# Antibody Fv replacements against ribosomal protein uL16c

The target is large ribosomal subunit protein uL16c from Euglena longa.

Target sequence: MLKPKKTKFHKYHRGKIKGKIYDNVNFGEFALQSLEFGWITSKQIEAIRKVITRYSKKGGKLWIRIFPDKPITFRPAETRMGSGKGNVEYWVAVIKPGKIICEISGIPNSISKYCLKIAGYKLPVKTKILYKN

Starting Fv, numbered sequentially along each chain: VH: DVQLQESGPSLVKPSQTLSLTCSVTGDSVSSNFWSWIRKFPGNRLEYMGYVDDDGDTIYNPSLKSRISITRDTSKNQYYLDLNSVTTEDTATYYCANFQGDYWGQGTLVTVSA VL: DIVLTQSPATLSVTPGNSVSLSCRASQSVSDWLHWYQQKSHESPRLLIKAVSDRDSGIPSRFSGSGSGTDFTLSINSVETEDFGMYFCQQSRSEIPTFGGGTKLEIK

Predicted starting complex, target first:
């Protein structure tokens, strides 16, 4: 079924779109791209890895393009001498719109689309699937 | 947990449209991919097509001009329409999830004058 | 279309014995080959996915092997509940195709 794609994306105001990035599929045949700002925890990255690995066994490859390098700390209630140091509770990757989250190869088209859609549902940001040109 | 159930007529006349419903419980039609498969007399299985989580469809080329798979996310159902049937379309029709680990019980549809 | 050819068409076996079922593809399907069981008046049941991965709840007497174009489903010590049809399926192509099936029956 043909769908019109005549309307292209608006020209964004250059001085006001500093958080958006332009990223490309570099390694694989399919990629999962974020459409939003967000924090993706190391647990969420592991969740998508597990989903994709489950459906890519033996023949598929996965590249995670984000790294959880930001520590998130929680400070206990102030009932002590005020030592004050929070402990790292978890780690996040800070994601801008346009960032490629992961790439895959070696997986049939229908299965690639399926596993990336399921992986996207594990994330706190809206995503879309990109195809390599 | 996930259950699928086919419903629809068991007898359809040649040249008419075969219409079937799959009712899904335990999963959301809007967040998964859903298939139709049929089994002919003589035990030949044919994958008819699927609908993805966005409502887009992929059809078996042998059926492309006759098949339509649609869904109603508010009813948590998806549908098969097969146009212009002949006696060669007599088969047991199954709905299944994309992974193939959950299937309906199947419904026999006979195409006969 | 990728054609899957299963042999034998019928396999008679005494319970307790072991059997092997063959599936050959007309072109490589890599590891995207799956096995289904279907007993009389039942829906197909996924047994093995991606050549060798048993689905949840499938007994360990079922195992799969092969790659590319030549695949085998093995059943060690067949039980009476195992009789029925066995189908291979490839998902390498956009629309999967099925083999013609092997009927496993009591000898």
């Amino acid at each position: 079924m043909l769908k019109p794609k005549k309307t292209k994306f608006h020209k964004y105001h250059r001085g006001k779109i500093k958080g958006k990035i332009y990223d490309n599929v570099n390694f694989g045949e399919f990629a999962l791209q974020s459409l939003e700002f967000g924090w993706i925890t190391s647990k969420q990255i592991e969740a998508i890895r597990k989903v994709i690995t489950r459906y890519s066994k033996k023949g598929g490859k996965l590249w995670i393009r984000i790294f959880p390098d930001k520590p998130i700390t929680f400070r206990p209630a102030e009932t002590r001498m005020g030592s004050g140091k929070g402990n790292v509770e978890y780690w996040v990757a800070v994601i801008k719109p346009g960032k490629i989250i992961c790439e895959i190869s070696g997986i049939p088209n229908s299965i690639s689309k399926y596993c990336l859609k399921i992986a996207g549902y594990k994330l706190p940001v809206k995503t879309k699937i990109l195809y390599k040109n | 947990d996930v259950q699928l159930q086919e419903s629809g007529p068991s007898l359809v006349k040649p040249s008419q449209t075969l219409s079937l419903t799959c009712s899904v419980t335990g999963d959301s039609v809007s967040s998964n991919f859903w298939s139709w498969i049929r089994k002919f007399p003589g035990n030949r299985l044919e994958y008819m097509g699927y609908v993805d989580d966005d409502g887009d469809t992929i059809y078996n080329p042998s059926l492309k001009s006759r098949i339509s798979i649609t869904r109603d996310t508010s009813k948590n159902q998806y549908y098969l329409d097969l146009n212009s049937v002949t006696t060669e379309d007599t088969a047991t029709y199954y709905c299944a999830n994309f992974q193939g680990d959950y299937w309906g019980q199947g419904t026999l549809v006979t195409v006969s004058a | 279309d990728i054609v899957l050819t299963q042999s034998p068409a019928t396999l008679s076996v005494t319970p307790g014995n072991s059997v092997s079922l063959s599936c050959r593809a007309s072109q490589s399907v890599s590891d995207w080959l799956h096995w289904y069981q279907q007993k009389s008046h039942e829906s197909p049941r996924l047994l093995i996915k991606a050549v060798s991965d048993r689905d949840s709840g499938i007994p360990s007497r079922f195992s799969g092997s092969g790659s590319g174009t030549d695949f085998t489903l093995s059943i060690n010590s067949v039980e009476t509940e195992d009789f029925g049809m066995y189908f291979c399926q490839q998902s390498r192509s956009e629309i999967p195709t099925f083999g013609g099936g092997t009927k496993l029956e009591i000898k």

Structures and outcomes alike are computed: a prediction, not an assay, decides each verdict.

## Trial 1: heavy-chain N32T

The replacement being evaluated is heavy-chain N32T, and the result is a looser predicted binder than the parent sequence. In CDR-H1, Asn32 hydrogen bonds to target Tyr114, whereas Thr32 only grazes it. Threonine can also form hydrogen bonds, but its hydroxyl sits closer to the backbone than the asparagine amide and probably falls short. The starting design remains the parent sequence.

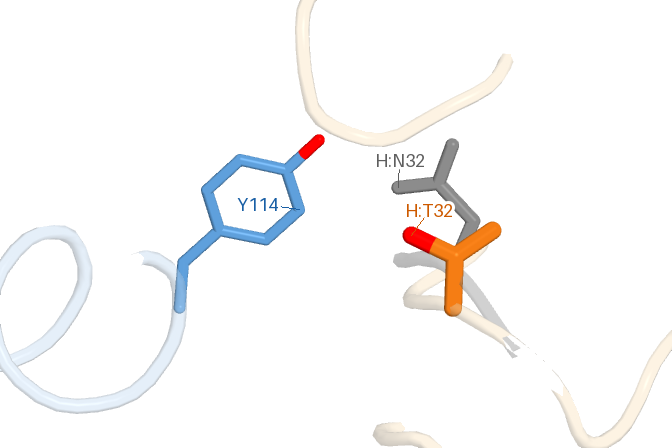
Heavy-chain N32T beside target Tyr114, with the old side chain in gray, the new one in orange and the target in blue. The close-ups each come from a single predicted structure, whose polar contacts are dashed; the text counts only contacts that most of the models share.

## Trial 2: light-chain W32K/E94I

For light-chain W32K/E94I, the predicted binding verdict is strongly unfavorable. Trp32 in CDR-L1 lies against target Tyr55, Ser56, Ile107, Pro108 and Ile111, while Glu94 in CDR-L3 just reaches target Asn109 and Ser110. The variant cannot be placed reliably on the target, so its contacts are unknown. A flexible, charged lysine seems a poor substitute for a broad ring on this largely nonpolar patch, but either replacement could be responsible. Neither is kept.

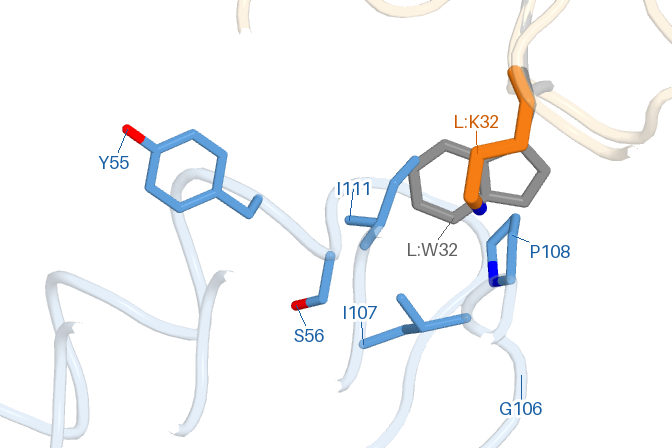
Light-chain W32K, overlaid on the parent pose, with target Tyr55, Ser56, Ile107, Pro108 and Ile111.

## Trial 3: light-chain E94Y

If light-chain E94Y is applied, predicted binding drops sharply. Glu94 makes only glancing contact with target Asn109 and Ser110, yet with tyrosine there no dependable binding arrangement emerges. Such light contacts do not explain so large a loss; the ring may be too bulky, or the negative charge may matter. The replacement is dropped, and it cautions against blaming trial 2 on the lost tryptophan alone.

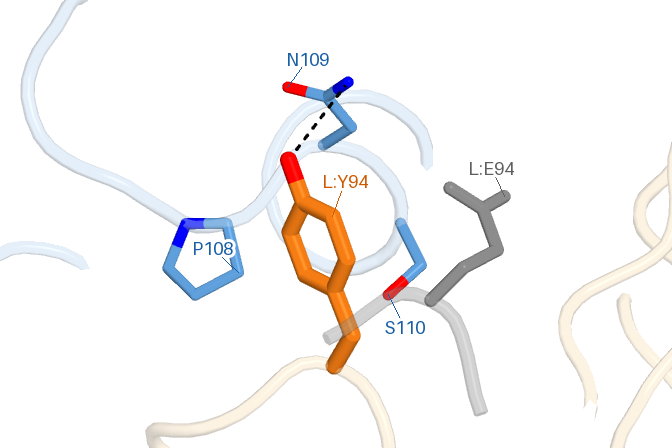
Light-chain E94Y near target Pro108, Asn109 and Ser110.

## Trial 4: light-chain R92E

The modelled interaction of the light-chain R92E variant keeps roughly the strength of the parent sequence. Arginine and glutamate alike only brush target Pro108 from this CDR-L3 position. Since reversing the charge changes so little, the side chain probably contributes little to the interface. The parent sequence retains Arg92.

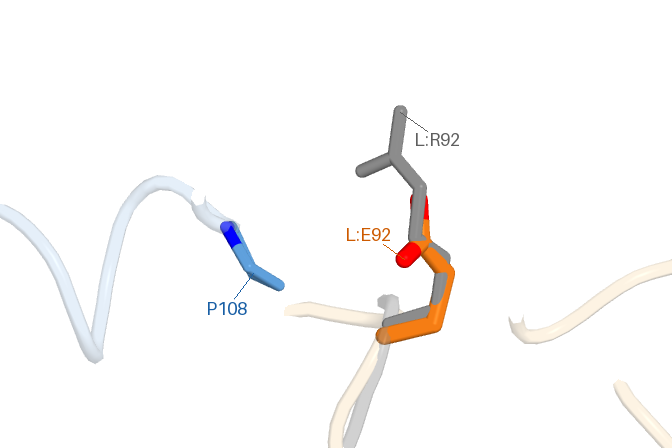
Light-chain R92E next to target Pro108.

## Trial 5: heavy-chain F98N

Once heavy-chain F98N is made, the predicted interaction is severely undermined. Phe98 in CDR-H3 rests on target Ser110 and Tyr114, about a turn apart on one helix. The asparagine variant has no trustworthy placement. A small polar amide presumably cannot cover the helix surface as the phenyl ring does, and Phe98 stays.

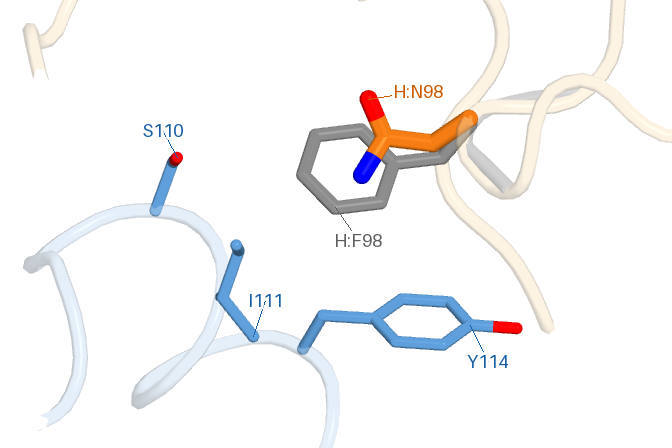
Heavy-chain F98N, superimposed on the parent pose, with target Ser110, Ile111 and Tyr114.

## Trial 6: heavy-chain D53E

Heavy-chain D53E is under evaluation, and it yields a far looser predicted binder than the parent sequence. Asp53 in CDR-H2 sits against target Lys117 and Tyr121, forming a salt bridge with the lysine and a hydrogen bond with the tyrosine. The glutamate complex is too uncertain to read. Because glutamate keeps the charge and adds just one methylene, the exact position of the carboxylate likely matters. The replacement is not carried forward.

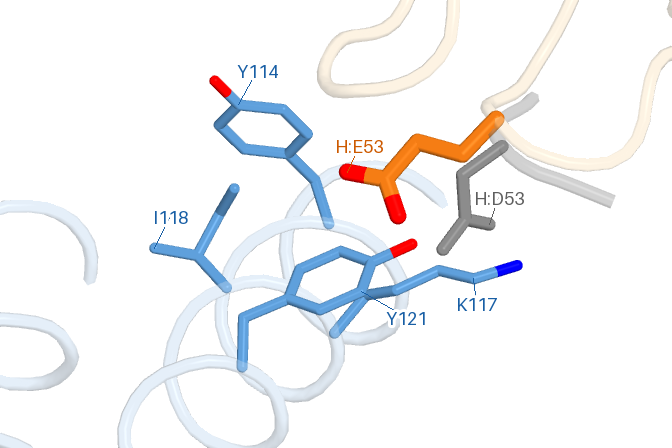
Heavy-chain D53E among target Tyr114, Lys117, Ile118 and Tyr121.

## Trial 7: heavy-chain F33V/D54E

Looking at heavy-chain F33V/D54E, the computed binding verdict is heavily unfavorable. Phe33 in CDR-H1 spans target Lys113, Tyr114 and Lys117, and Asp54 in CDR-H2 forms a salt bridge with that same Lys117. No reliable complex is obtained for the variant. Valine offers much less packing surface and glutamate may displace the charge, but this trial cannot separate the effects. Both are discarded.

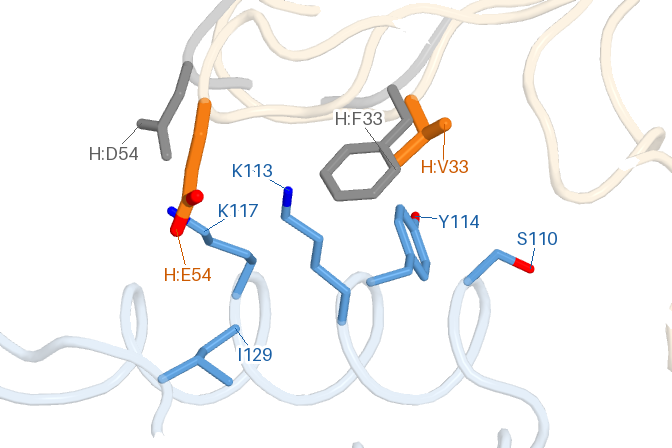
Heavy-chain F33V/D54E, laid onto the parent pose, with target Ser110, Lys113, Tyr114, Lys117 and Ile129.

## Trial 8: light-chain A50D/S52Y

If light-chain A50D/S52Y is applied, binding is expected to go down. Neither CDR-L2 position holds a consistent target contact in the parent sequence. Afterwards, Asp50 skims target Lys57, Tyr52 skims target Lys58, and the backbone of heavy-chain Ser30 gains a hydrogen bond to target Tyr121. These additions do not account for the decline, though they suggest that an acid near a target lysine is no guarantee of improvement. The parent sequence stands.

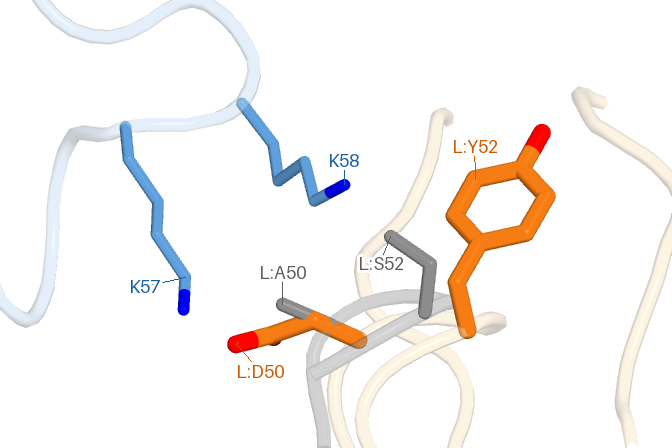
Light-chain A50D/S52Y alongside target Lys57 and Lys58.

## Trial 9: heavy-chain F98L with light-chain S52H

The variant combining heavy-chain F98L and light-chain S52H loses a great deal of predicted binding strength against the parent sequence. Heavy-chain Phe98 covers target Ser110 and Tyr114, while light-chain Ser52 has no stable partner; where the variant sits is uncertain. Loss of the aromatic ring is the likelier cause, although the histidine cannot be excluded. Neither replacement is retained.

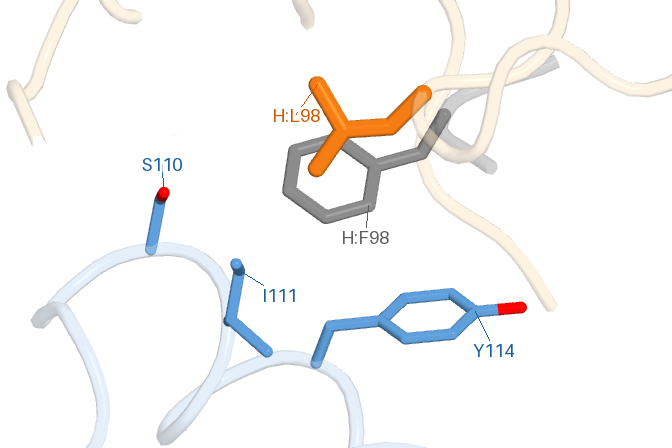
Heavy-chain F98L, overlaid on the parent pose, with target Ser110, Ile111 and Tyr114.

## Trial 10: heavy-chain F33L

Once heavy-chain F33L is made, the modelled interaction is greatly weakened. Phe33 lies across target Lys113, Tyr114 and Lys117, and leucine leaves no convincing pose to compare. This single replacement suggests that hydrophobicity alone is insufficient: a flat ring probably fits the tyrosine and the aliphatic stems of the lysines better than a branched side chain. That reading also fits the valine in trial 7. Phe33 is kept.

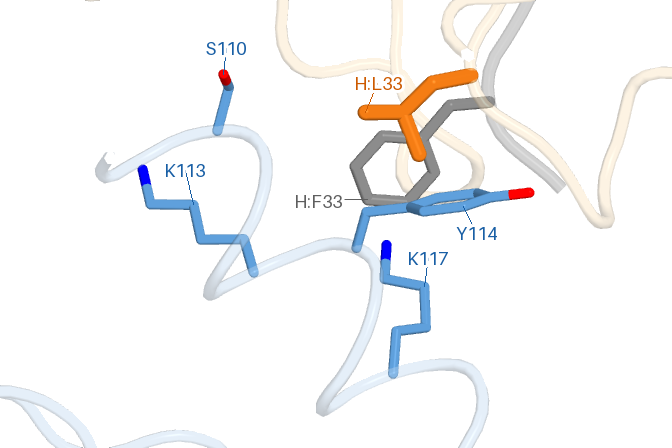
Heavy-chain F33L with target Ser110, Lys113, Tyr114 and Lys117.

## Trial 11: heavy-chain S31R

The replacement evaluated here is heavy-chain S31R, and the result is a tighter predicted binder than the parent sequence. Both serine and arginine at this CDR-H1 position lean on target Tyr121. Arginine may cover more of the ring or add a cation–π attraction, though the unchanged contact partner leaves the reason open. The gain comes even as the model loses a salt bridge between heavy-chain Asp52 and target Lys113. This variant becomes the parent sequence.

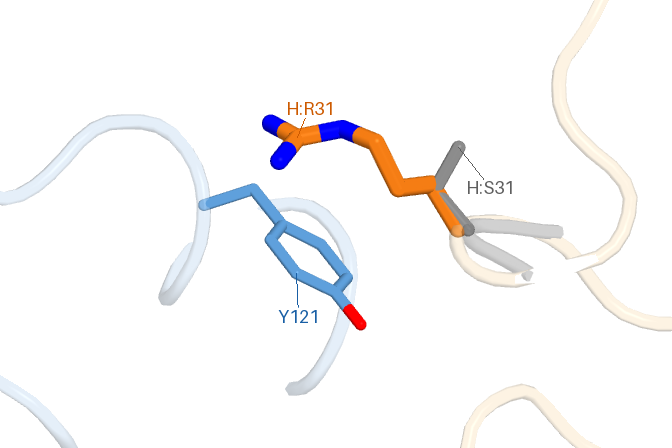
Heavy-chain S31R beside target Tyr121.

## Trial 12: light-chain R92K/E94D

For light-chain R92K/E94D, the predicted binding verdict is favorable. Lys92 remains at the fringe of target Pro108, as Arg92 does. Glu94 forms a salt bridge with target Lys113 in the current parent sequence, whereas the shorter Asp94 hydrogen bonds to both the backbone and the side chain of target Ser110. Heavy-chain Tyr50 also gains a hydrogen bond to that serine, while light-chain Asp53 stops packing against target Lys57.

The polar network around target Ser110 is a plausible source of the gain, but neither replacement is tested alone. Both join heavy-chain S31R in the parent sequence.

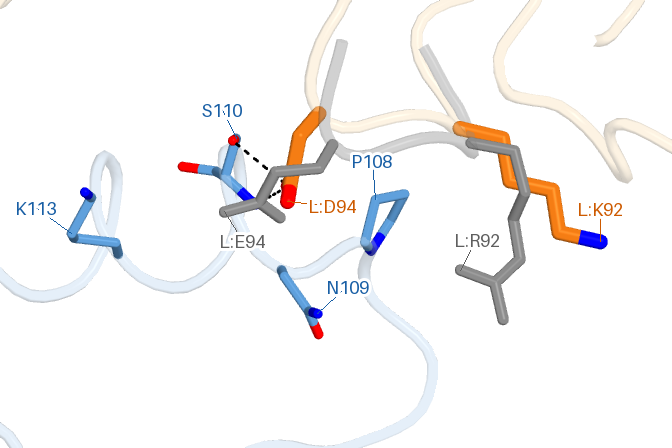
Light-chain R92K/E94D with target Pro108, Asn109, Ser110 and Lys113.

## Trial 13: heavy-chain F98L with light-chain D31E

If heavy-chain F98L and light-chain D31E are applied, computed binding falls steeply. Heavy-chain Phe98 now contacts target Ser110, Ile111 and Tyr114, and leucine retains only Tyr114. In CDR-L1, either acid at position 31 rests against target Lys58.

Hydrogen bonds disappear between heavy-chain Tyr50 and target Ser110, heavy-chain Gln99 and target Tyr114, and light-chain Asp94 and the target Ser110 backbone, although Asp94 gains one to target Asn109. The phenyl ring may therefore hold its polar neighbours in register, an inference consistent with trials 5 and 9 but not isolated here. Both replacements are dropped.

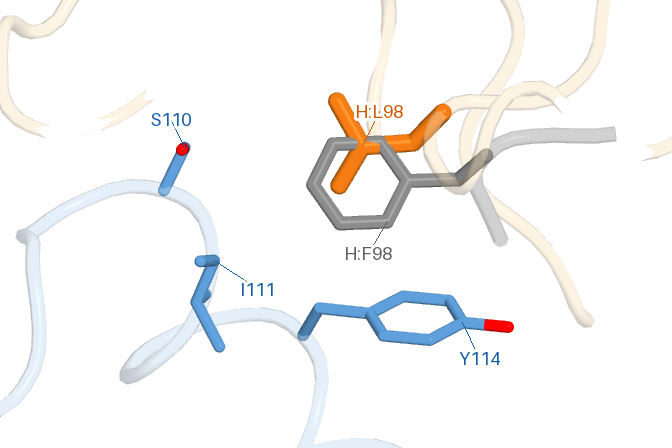
Heavy-chain F98L against target Ser110, Ile111 and Tyr114.

## Trial 14: light-chain D31S/S91R

The interaction made by the light-chain D31S/S91R variant is predicted to be about as strong as that of the parent sequence. Ser31 keeps the contact with target Lys58 and adds a hydrogen bond to its backbone. In CDR-L3, Ser91 lightly meets target Pro108 and Ile111, and Arg91 extends that marginal contact to Ser110.

Meanwhile, heavy-chain Asn32 and Tyr50 lose their hydrogen bonds to target Tyr114 and Ser110, respectively, and heavy-chain Phe98 no longer lies against target Ile111. Gains and losses may cancel, and the parent sequence is unchanged.

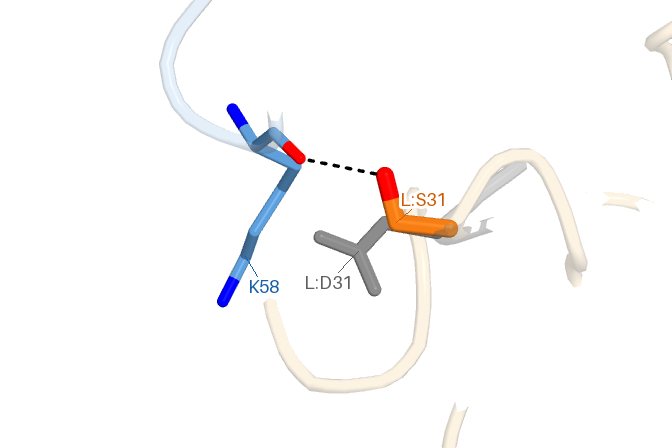
Light-chain D31S next to target Lys58.

## Trial 15: heavy-chain D53E

Once heavy-chain D53E is made in the current parent sequence, the predicted interaction is badly undermined, as in trial 6. This time the contacts can be read. Glu53 still lies against target Lys117 and Tyr121 and hydrogen bonds to the tyrosine, but the salt bridge to the lysine is gone.

Heavy-chain Tyr50 and light-chain Asp94 also lose their hydrogen bonds to target Ser110. Light-chain Asp94 bonds to target Asn109 instead, and light-chain Lys92 settles onto target Pro108. The longer acid may shift the binder along the helix, disturbing contacts well beyond its own. Heavy-chain Asp53 stays.

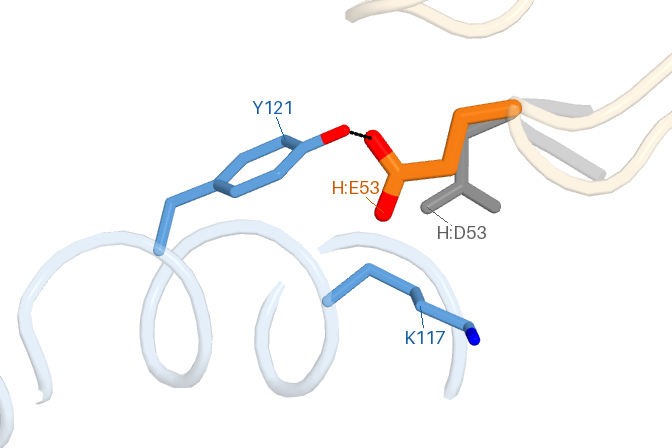
Heavy-chain D53E with target Lys117 and Tyr121.

## Trial 16: heavy-chain D54T with light-chain S91G

Heavy-chain D54T and light-chain S91G are evaluated together, and they give a looser predicted binder than the parent sequence. The salt bridge from heavy-chain Asp54 to target Lys117 gives way to a faint contact from neutral threonine. Light-chain Gly91, like serine, hardly engages target Pro108 and Ile111. The lost charge pair is the simplest explanation, though glycine could also loosen its loop. Neither is carried forward.

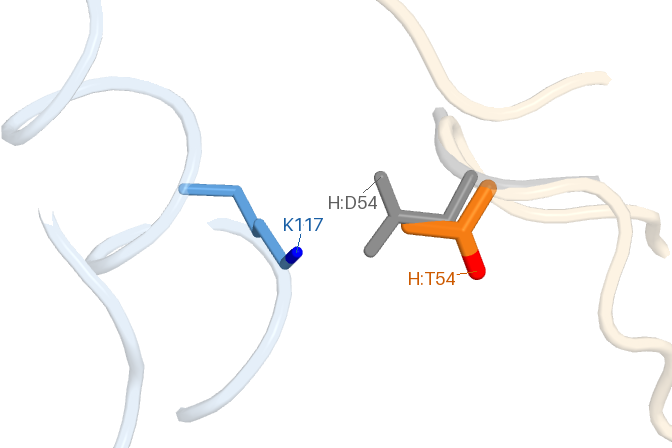
Heavy-chain D54T beside target Lys117.

## The resulting design

The best design overall comes from trial 12 and carries heavy-chain S31R and light-chain R92K/E94D. It is predicted to bind far better than the starting Fv, and its interface is modelled with confidence.

Final sequence: VH: DVQLQESGPSLVKPSQTLSLTCSVTGDSVSRNFWSWIRKFPGNRLEYMGYVDDDGDTIYNPSLKSRISITRDTSKNQYYLDLNSVTTEDTATYYCANFQGDYWGQGTLVTVSA VL: DIVLTQSPATLSVTPGNSVSLSCRASQSVSDWLHWYQQKSHESPRLLIKAVSDRDSGIPSRFSGSGSGTDFTLSINSVETEDFGMYFCQQSKSDIPTFGGGTKLEIK

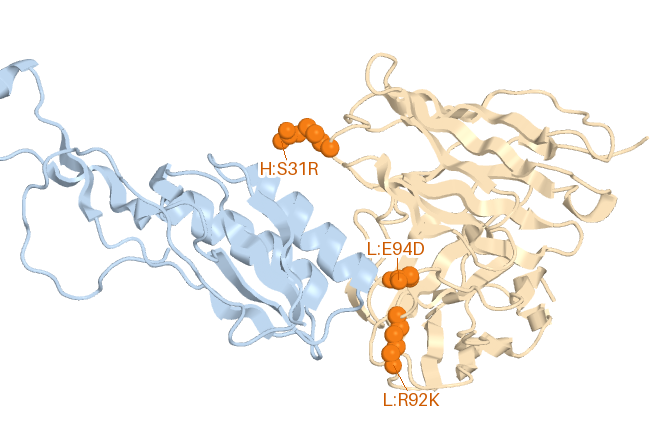
The whole final complex, with the target in pale blue, the binder in pale orange and the side chains that differ from the start as orange spheres.

## What this target wants from a binder

The predictions favor aromatic packing along the target helix that runs through Ser110, Tyr114 and Tyr121. Heavy-chain Phe33 and Phe98 supply it, and every variant lacking either ring fares much worse. Light-chain Trp32 covers neighbouring target Ile107, Pro108 and Ile111 and looks worth keeping, although it is never changed alone.

Around those rings, the predictions favor polar groups of the appropriate length: aspartates at heavy-chain 53 and 54 for target Lys117, and asparagine at heavy-chain 32 for target Tyr114. They also favor arginine at heavy-chain 31 against target Tyr121, and aspartate at light-chain 94 facing target Ser110, tested only with light-chain Lys92. Heavy-chain Tyr50 and Gln99 add hydrogen bonds, and the final model shows salt bridges from heavy-chain Asp52 to target Lys113 and light-chain Asp53 to target Lys57, but these positions are untested.

Light-chain 92 tolerates charge reversal, and light-chain D31S/S91R is tolerated as a pair. The predictions argue against trading the central phenylalanines for smaller side chains, lengthening heavy-chain Asp53 or putting a bulky ring at light-chain 94. On this lysine-rich surface, where an acid sits appears to matter as much as its charge.